# Mutating a nanobody against ComFB

ComFB is a late competence development protein, and the version targeted here comes from Volucribacter. The sequence used may represent one domain of it.

The binding site is helical. It takes in a stretch from Asp5 to Leu17, a patch around Val28, Glu29 and Val32, and another from Glu56 to Cys64.

Target sequence: MWLQDTIINGLSRLIVLRLQNCPPEDAVELTVKVWLEAITFKFPHLEEKLDRKRIEQAFLKLCCECERFPTPSMLIERMPPREIIALPEQEWTEQDRQKAIENIQKLQGILKKCTKATNVKR

Starting nanobody (VHH): QVQLQESGGGLVQAGGSLRLSCAASGSISDIIAYGWYRQAPGKEREFVAAIYVIGFTSYADSVKGRFTISRDNAKNTVYLQMNSLKPEDTAVYYCAVQTPFGLEFDYWGQGTQVTVSS

The two are predicted to dock like this:
């Protein structure tokens, strides 16, 4: 649902620019479907919190760079990497850190562990 | 620049209906989407419905089947028909528009109060 809405929004931006080869009005619904299917095929596990802005930024790049109506592959090429999101403190507790350290020690017994610190906001 | 004028809010009994209107003026040729959001006291603003200039509509799950967003291109006006209203729908309703280079809805109306009494 969120992905379809994001694609509809992005295509609306491109269509109002009146680029060459813009789909005709009666093909817009099929165009949305094909874009949704292509993006879902390439990225079957997209998450709104992590990926909505990546896709939006890619659409903005297309608006700035294209003279002809783009393909889904051109959007995919312009998606930035996922932003590292800080885990909520309640999801990464000291208990979780201690368990991770214990598991590493059990696996090989010799290696000194690194405690992972988090995380970036934005 | 886009200016938005909302109207149609008021007090209504549970199960009743209201129609909100939002008239857009100014640089309206660049609008890609119209939206309705709402904010109840003490809560964050939440999405209600959107209509895109390419004809698609979207609804929040809490209003799907009860609310209908529509648009009159000739009047540059968007409507929200609200049926089967519940006390939980009580909020200030905001009209908003998005332009091609905005990452979010860029322009907002002043809001209109909808109060649903039981």
């Amino acid at each position: 649902m969120w992905l379809q809405d994001t694609i509809i929004n992005g295509l609306s931006r491109l269509i109002v620019l009146r680029l060459q080869n813009c789909p005709p009005e009666d093909a817009v619904e099929l165009t949305v479907k094909v874009w949704l299917e292509a993006i879902t095929f390439k990225f079957p596990h997209l998450e709104e919190k992590l990926d909505r802005k990546r896709i939006e930024q890619a659409f903005l790049k297309l608006c700035c760079e294209c003279e002809r109506f783009p393909t889904p592959s051109m959007l995919i090429e312009r998606m930035p990497p996922r932003e590292i999101i800080a885990l909520p403190e309640q999801e990464w507790t000291e208990q979780d850190r201690q368990k991770a350290i214990e598991n590493i020690q059990k696996l090989q017994g010799i290696l000194k562990k690194c405690t992972k610190a988090t995380n970036v906001k934005r | 620049q886009v200016q938005l004028q909302e109207s149609g809010g008021g007090l209504v009994q549970a199960g009743g209906s209201l129609r909100l209107s939002c008239a857009a003026s100014g640089s309206i040729s660049d609008i890609i989407a119209y939206g309705w959001y709402r904010q109840a006291p003490g809560k964050e603003r939440e999405f209600v419905a959107a209509i895109y200039v390419i004809g698609f509509t979207s609804y929040a799950d809490s209003v799907k089947g009860r609310f209908t967003i529509s648009r009159d291109n000739a009047k540059n006006t968007v409507y929200l028909q609200m049926n089967s209203l519940k006390p939980e729908d009580t909020a200030v309703y905001y009209c908003a528009v998005q332009t091609p280079f905005g990452l979010e809805f860029d322009y907002w109306g002043q809001g209109t109060q909808v109060t649903v009494s039981s």

Residues are numbered sequentially along each chain, not by an antibody scheme. Mutations are always in the nanobody, and the residues they contact belong to ComFB. Every structure and binding effect below is a model's plausible guess, and none was measured. A script chose the mutations, applying each pair to the current lead, the best design up to that point.

## Ile32Thr + Tyr52Asn

Ile32 in CDR1 rested against the target's Ser12, Arg13 and Val16, while Tyr52 in CDR2 covered Ile8 and Asn9. Predicted affinity was far lower, and no reliable binding pose emerged. Two smaller, polar side chains probably left too little surface to pack against this helix.

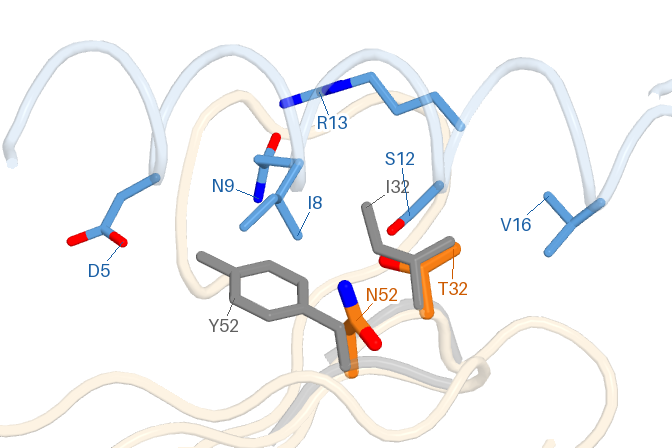
Ile32Thr + Tyr52Asn overlaid on the earlier pose near Ile8, Ser12 and Val16, with old side chains gray, new ones orange and target residues blue. Each close-up shows one of several predicted models, with close polar atoms joined by dashes; the text goes by what most predictions agree on, which may be fewer bonds.

## Phe56Tyr + Gly102Ser

Phe56 in CDR2 touched Ile8, Glu29 and Val32, and Gly102 in CDR3 hydrogen-bonded to Arg13 through its backbone. This design was expected to be a much stronger binder and became the current lead. Tyr56 kept Ile8 and Val32, Ser102 kept the backbone bond, and the nanobody's Val53 replaced Ile54 against Ser12. These modest changes do not explain so large a gain.

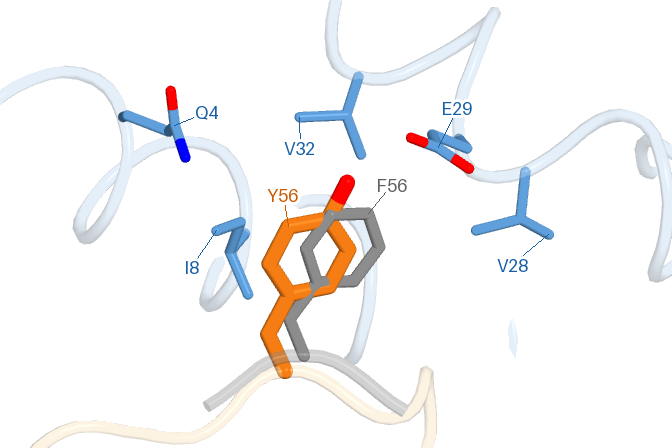
Phe56Tyr beside target Ile8, Glu29 and Val32.

## Phe101Trp + Leu103Asp

In CDR3, Phe101 lay against Leu17, Cys63 and Cys64, and Leu103 against Glu56 and Leu60. The pair was predicted to diminish binding sharply. In a shifted pose, Trp101 touched Cys63 and the target's Leu107, while Asp103 formed a salt bridge with Arg13. That bridge apparently could not make up for the disturbed packing.

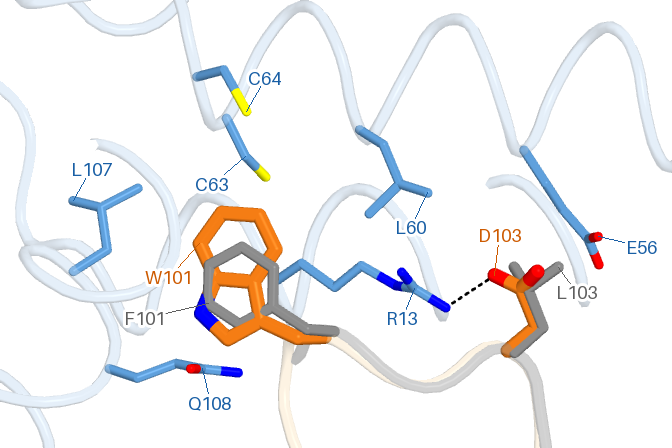
Phe101Trp + Leu103Asp near target Arg13, Leu60 and Cys63, with the old binder overlaid on the new pose.

## Tyr56Arg + Leu103Tyr

Tyr56 covered Ile8 and Val32, and Leu103 met Glu56 and Leu60. Predicted affinity dropped. Arg56 traded Val32 for a salt bridge with Glu29, Tyr103 added contact with Arg13, and the backbone of the nanobody's Thr99 bonded to Arg13 too. Exposed salt bridges compete with water, so this one may have been worth less than the packing it replaced.

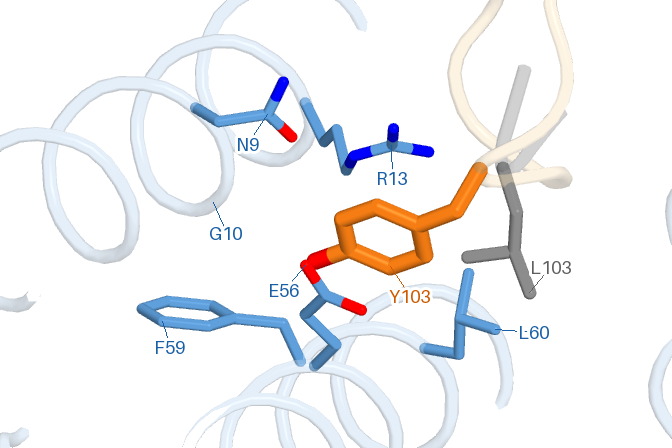
Leu103Tyr among target Arg13, Glu56 and Leu60.

## Ser102Lys + Leu103Phe

Ser102 held Arg13 through its backbone, next to Leu103 on Glu56 and Leu60. A much weaker binder was predicted. Lys102 kept the bond and Phe103 spread onto Asn9, Gly10, Arg13 and Phe59, but Ile32 lost Ser12 and Phe101 lost Leu17. The ring may have displaced its neighbors, or lysine's positive charge may have sat poorly near Arg13.

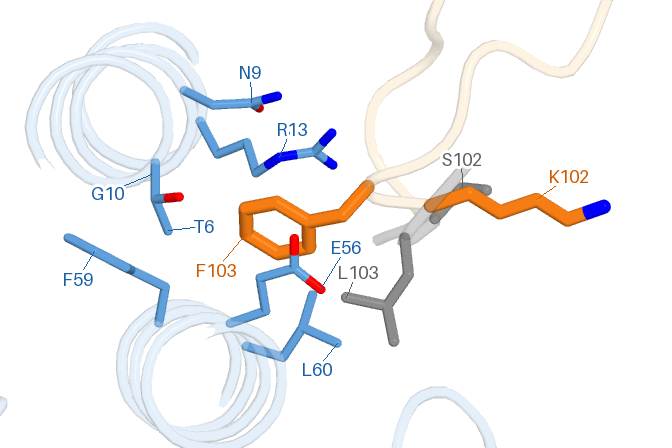
Ser102Lys + Leu103Phe near target Asn9, Arg13 and Phe59.

## Tyr52Asn + Pro100Asp

Tyr52 sat on Ile8 and Asn9. Pro100 in CDR3 touched Arg13 and Val16, with a backbone hydrogen bond to Arg13. Expected binding fell steeply, and the model could not place the nanobody with confidence. Both mutations removed nonpolar surface, which likely outweighed any attraction between aspartate and Arg13.

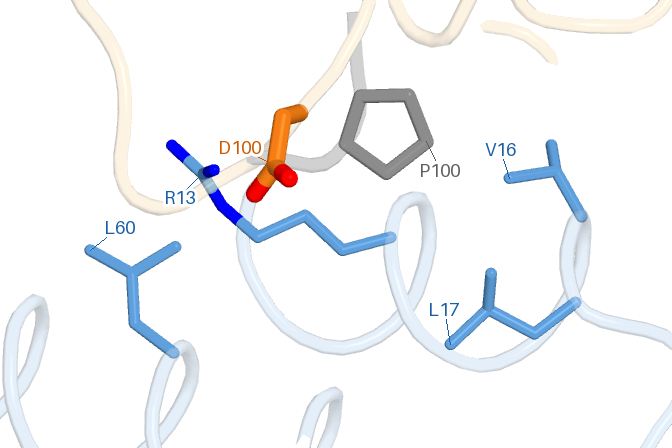
Pro100Asp overlaid on the earlier pose by target Arg13 and Val16.

## Tyr52Gln + Glu104Lys

Tyr52 contacted Ile8 and Asn9, whereas Glu104 in CDR3 had no steady partner. Predicted affinity was essentially unchanged, so the current lead stayed. The pose moved, Phe101 lost Leu17, and Lys104 found no lasting contact. Gln52 kept both packing partners and hydrogen-bonded to Asn9 and Ser12, perhaps because it reaches farther than asparagine.

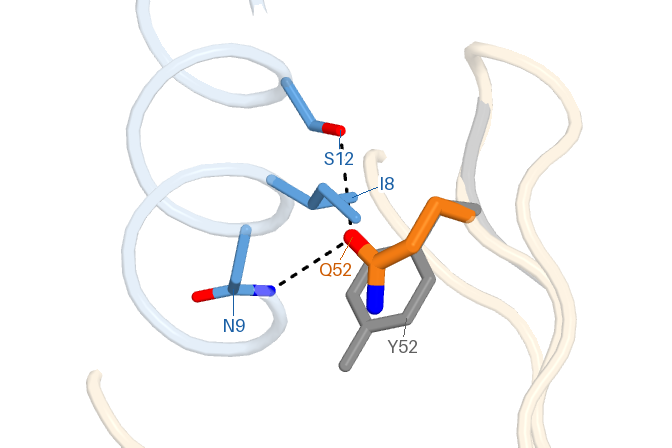
Tyr52Gln by target Ile8, Asn9 and Ser12, with the old binder overlaid on the new pose.

## Tyr56Asn + Pro100Ala

Tyr56 spanned Ile8 and Val32, while Pro100 nestled against Arg13 and Val16. These mutations were predicted to diminish binding greatly. Asn56 reached only Ile8, and Ala100 retained just the backbone bond to Arg13. Although Ile54 regained Ser12, both replacements were probably too small to cover their patches.

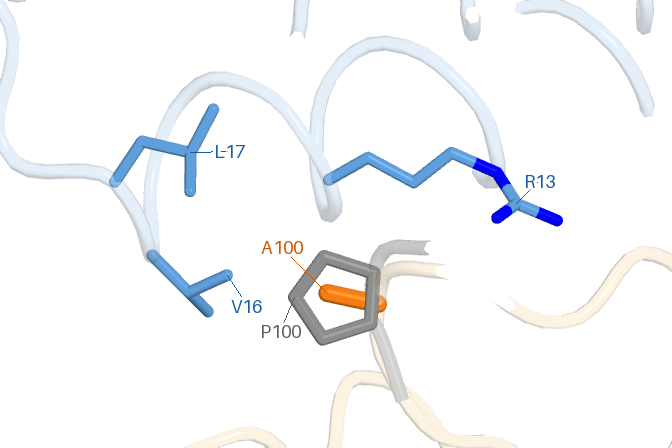
Pro100Ala near target Arg13, Val16 and Leu17.

## Ile32Leu + Leu103Thr

Ile32 contacted Ser12, Arg13 and Val16, and Leu103 leaned on Glu56 and Leu60. The design was expected to bind far more weakly and had no dependable pose. Leucine is isoleucine's size but branches farther from the backbone, which could spoil a close fit, though threonine may have contributed.

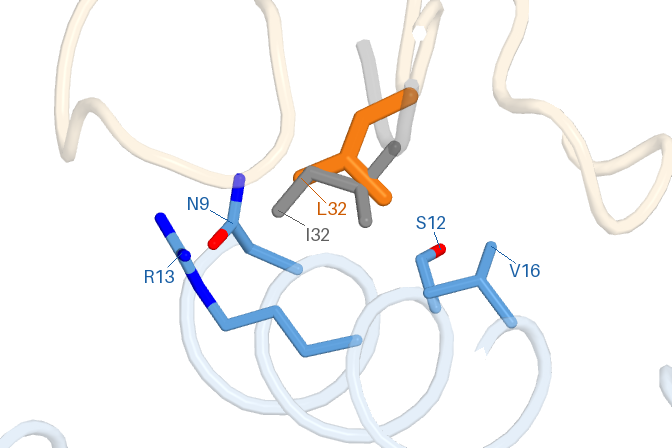
Ile32Leu beside target Ser12, Arg13 and Val16.

## Ser58Tyr + Pro100Leu

Ser58 in CDR2 only grazed Asp5, and Pro100 touched Arg13 and Val16. The pair was predicted to boost binding, making this the current lead. Tyr58 both packed against Asp5 and hydrogen-bonded to it, while Leu100 kept its Arg13 contacts and reached Leu17 instead of Val16. Tyr52 gained a hydrogen bond to Asn9, although Val53 lost its packing on Ser12 and Phe101 on Leu17. The longer side chains plausibly covered the helix better.

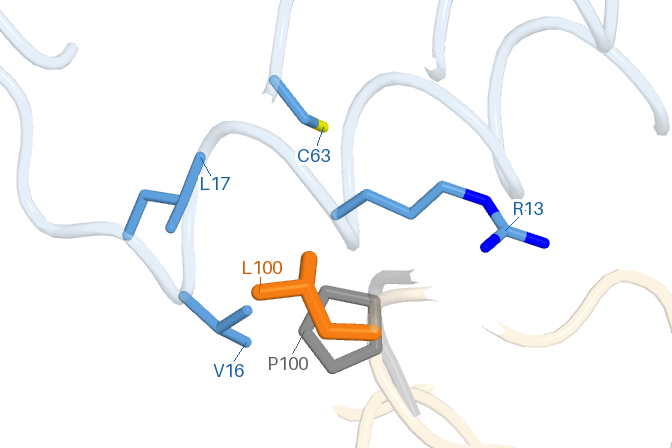
Pro100Leu near target Arg13, Val16 and Leu17.

## Val53Tyr + Tyr56Ile

Val53 in CDR2 just brushed Ser12 and Val16, while Tyr56 lay across Ile8 and Val32. Predicted affinity came out much lower. Tyr53 settled against Ile15 and Val16, but Ile56 touched only Ile8. Losing Val32 may have been costly again, or the ring at 53 may have crowded the loop.

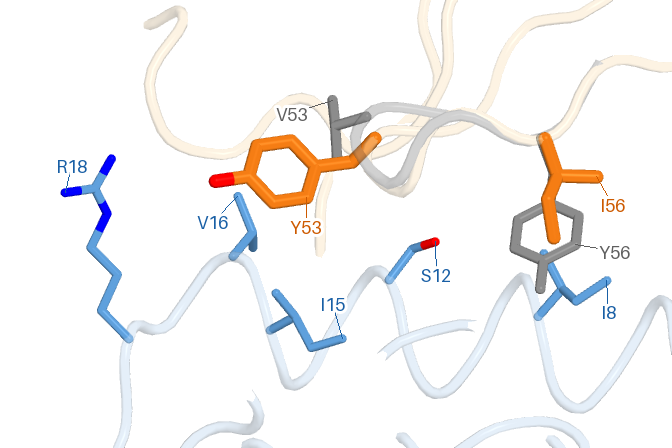
Val53Tyr + Tyr56Ile near target Ile8, Ile15 and Val16, with the old binder overlaid on the new pose.

## Leu103Thr + Glu104Thr

Leu103 touched Glu56 and Leu60, and Glu104 had no regular contact. Expected binding stayed about level, and the current lead was retained. The pose shifted, leaving Thr103 skimming Arg13 and Thr104 without a steady partner. Leucine's packing here therefore seemed dispensable, which casts more suspicion on Ile32Leu in the earlier pairing.

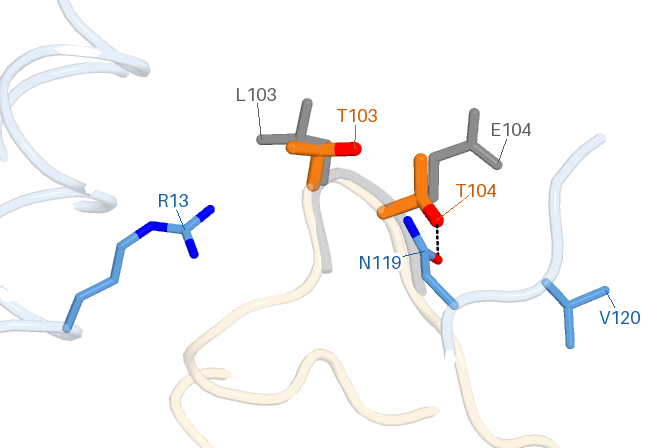
Leu103Thr + Glu104Thr near target Arg13, with the old binder overlaid on the new pose.

## Tyr52Ser + Ser102Tyr

Tyr52 now packed against Ile8 and Asn9 and hydrogen-bonded to the latter, while Ser102 made its backbone bond to Arg13. The prediction was for a far weaker binder with no settled pose. Serine was probably too short at 52, as asparagine may have been, though a bulky Tyr102 could also have interfered.

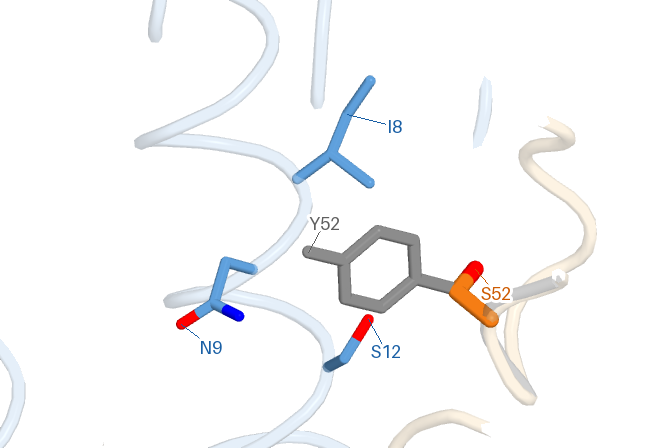
Tyr52Ser overlaid on the earlier pose by target Ile8, Asn9 and Ser12.

## Tyr58Ser + Phe105Tyr

Tyr58 engaged Asp5 through packing and a hydrogen bond, whereas Phe105 in CDR3 made no steady contact. Predicted affinity declined. Ser58 hardly reached Asp5, Ile32 lost Val16, and Tyr52 lost its bond to Asn9. Because Tyr105 also stayed off the target, the return to serine was the likelier cause.

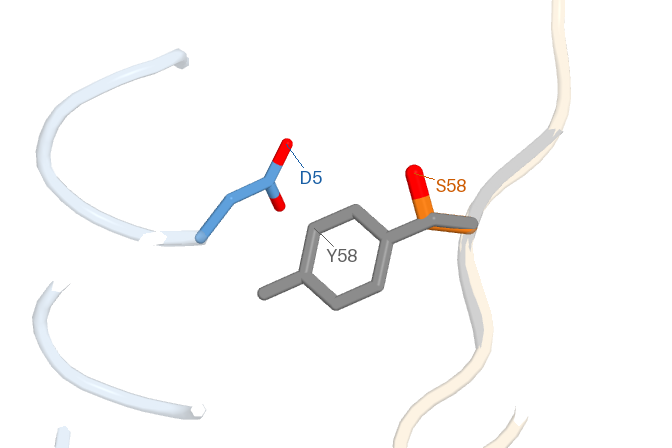
Tyr58Ser by target Asp5, with the old binder overlaid on the new pose.

## Ile32Leu + Leu100Lys

Ile32 sat against Ser12, Arg13 and Val16, and Leu100 against Arg13 and Leu17, with its backbone bonded to Arg13. The changes were predicted to diminish binding severely, and no credible pose was found. Besides the altered shape at 32, lysine would put positive charge beside Arg13.

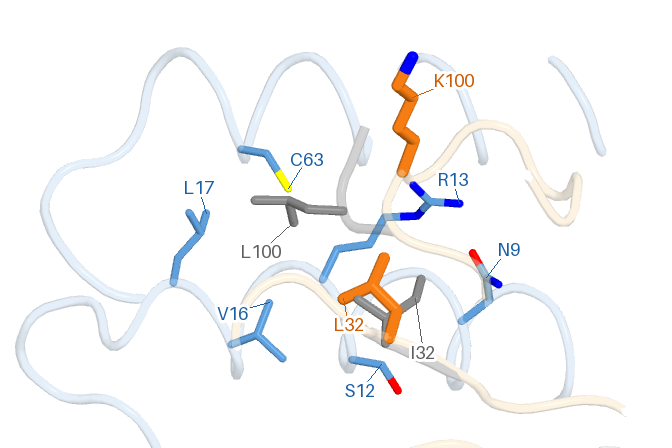
Ile32Leu + Leu100Lys overlaid on the earlier pose near target Arg13, Val16 and Leu17.

## Ile54Tyr + Phe101Val

Ile54 in CDR2 fitted among Ile8, Ile15 and Val28, and Phe101 touched Cys63. This design was expected to be much weaker, and its placement was uncertain. Tyrosine may have overfilled the hydrophobic patch, or valine may have fallen short of Cys63.

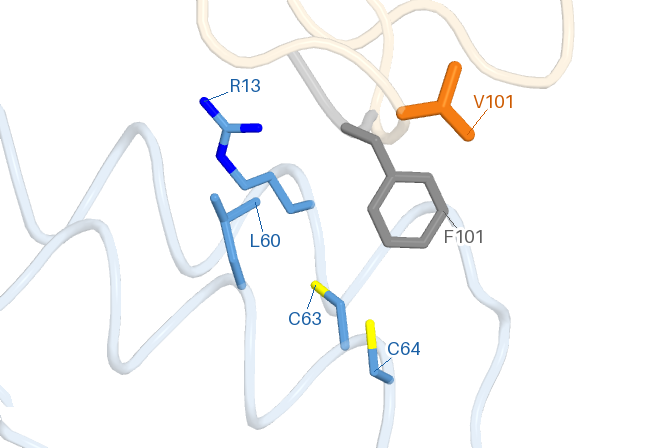
Phe101Val overlaid on the earlier pose near target Leu60, Cys63 and Cys64.

## Tyr52Gln + Leu103Trp

Tyr52 covered Ile8 and Asn9, hydrogen-bonding to the latter, and Leu103 contacted Glu56 and Leu60. Predicted affinity was lower. Gln52 kept Ile8 and bonded to Ser12 but lost Asn9. Trp103 swapped Leu60 for Arg13, and Phe101 left Cys63. Since glutamine had been tolerated in an earlier design, tryptophan's bulk was a plausible cause.

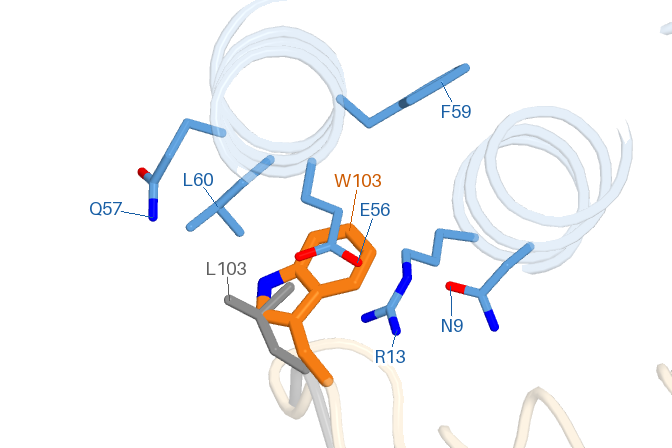
Leu103Trp among target Arg13, Glu56 and Leu60.

## Ile32Leu + Phe101Asp

Ile32 packed against Ser12, Arg13 and Val16, and Phe101 against Cys63. Expected binding dropped sharply, with no trustworthy pose. That made Leu32 a recurring suspect, although aspartate would also be a poor substitute for a ring on a nonpolar surface.

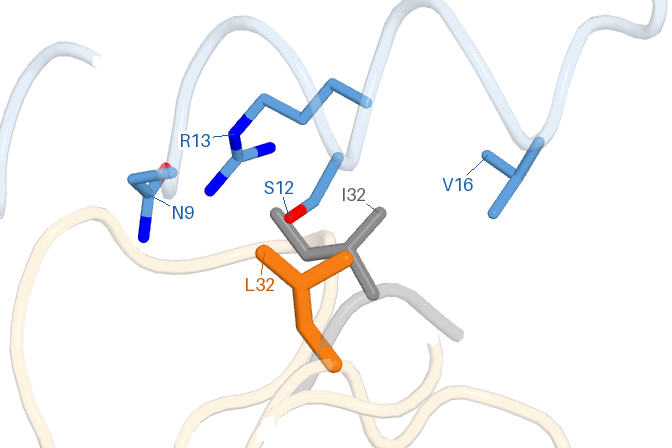
Ile32Leu near target Asn9, Ser12, Arg13 and Val16.

## Ile54Pro + Tyr56Trp

Ile54 touched Ile8, Ile15 and Val28, while Tyr56 touched Ile8 and Val32. The result was expected to be a weaker binder. Pro54 contacted only Ser12 and Ile15. Trp56 kept tyrosine's partners, added Val28 and hydrogen-bonded to Glu29, and Val53 gained Val16. Proline's lost packing or constrained backbone may have outweighed those additions.

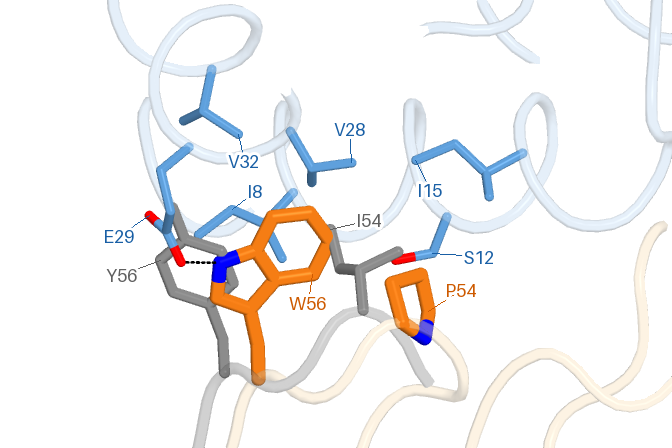
Ile54Pro + Tyr56Trp near target Ile8, Ile15, Val28 and Val32.

## The best design

The best design carried Phe56Tyr + Ser58Tyr + Pro100Leu + Gly102Ser. Its interface was modelled with confidence, and its predicted affinity was far higher than the starting nanobody's.

Final sequence: QVQLQESGGGLVQAGGSLRLSCAASGSISDIIAYGWYRQAPGKEREFVAAIYVIGYTYYADSVKGRFTISRDNAKNTVYLQMNSLKPEDTAVYYCAVQTLFSLEFDYWGQGTQVTVSS

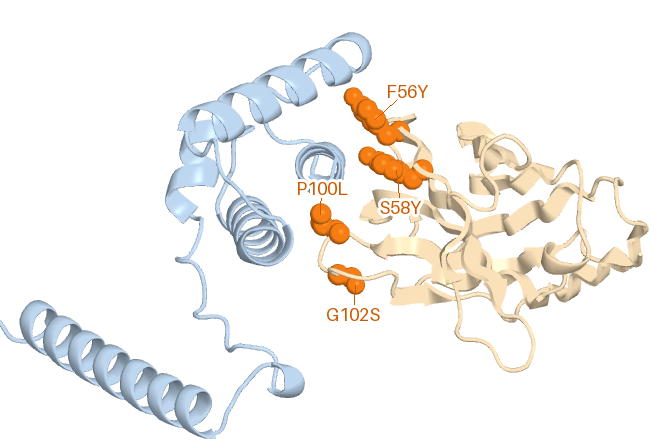
The final complex, with the target pale blue, the binder pale orange and the side chains changed from the start as orange spheres.

## What ComFB wants from a binder

The predictions favor close packing along the target helix from Asp5 to Leu17, though paired mutations leave each residue's share uncertain. On the nanobody, they favor Ile32 against Ser12, Arg13 and Val16, and Ile54 against Ile8, Ile15 and Val28. Tyrosine suits position 52 over Ile8 and Asn9, position 56 across Ile8 and Val32, and position 58, where it can hydrogen-bond to Asp5. Glutamine was sometimes tolerated at 52.

In CDR3, the favored arrangement has Gln98 bonded to Asn9, a hydrophobic Leu100 against Leu17, Phe101 on Cys63, and a small Ser102. The backbones at 100 and 102 hold the target's Arg13. Position 103 suited leucine or, in one pairing, threonine, while 104 appeared permissive.

The predictions argue against replacing Ile32 even with leucine, shortening 52 to serine or asparagine, losing the Val32 contact, putting aromatic rings at 103, or placing charged side chains at 100 to 103. Neither a new salt bridge nor extra contacts guaranteed higher predicted affinity when the existing packing was disturbed.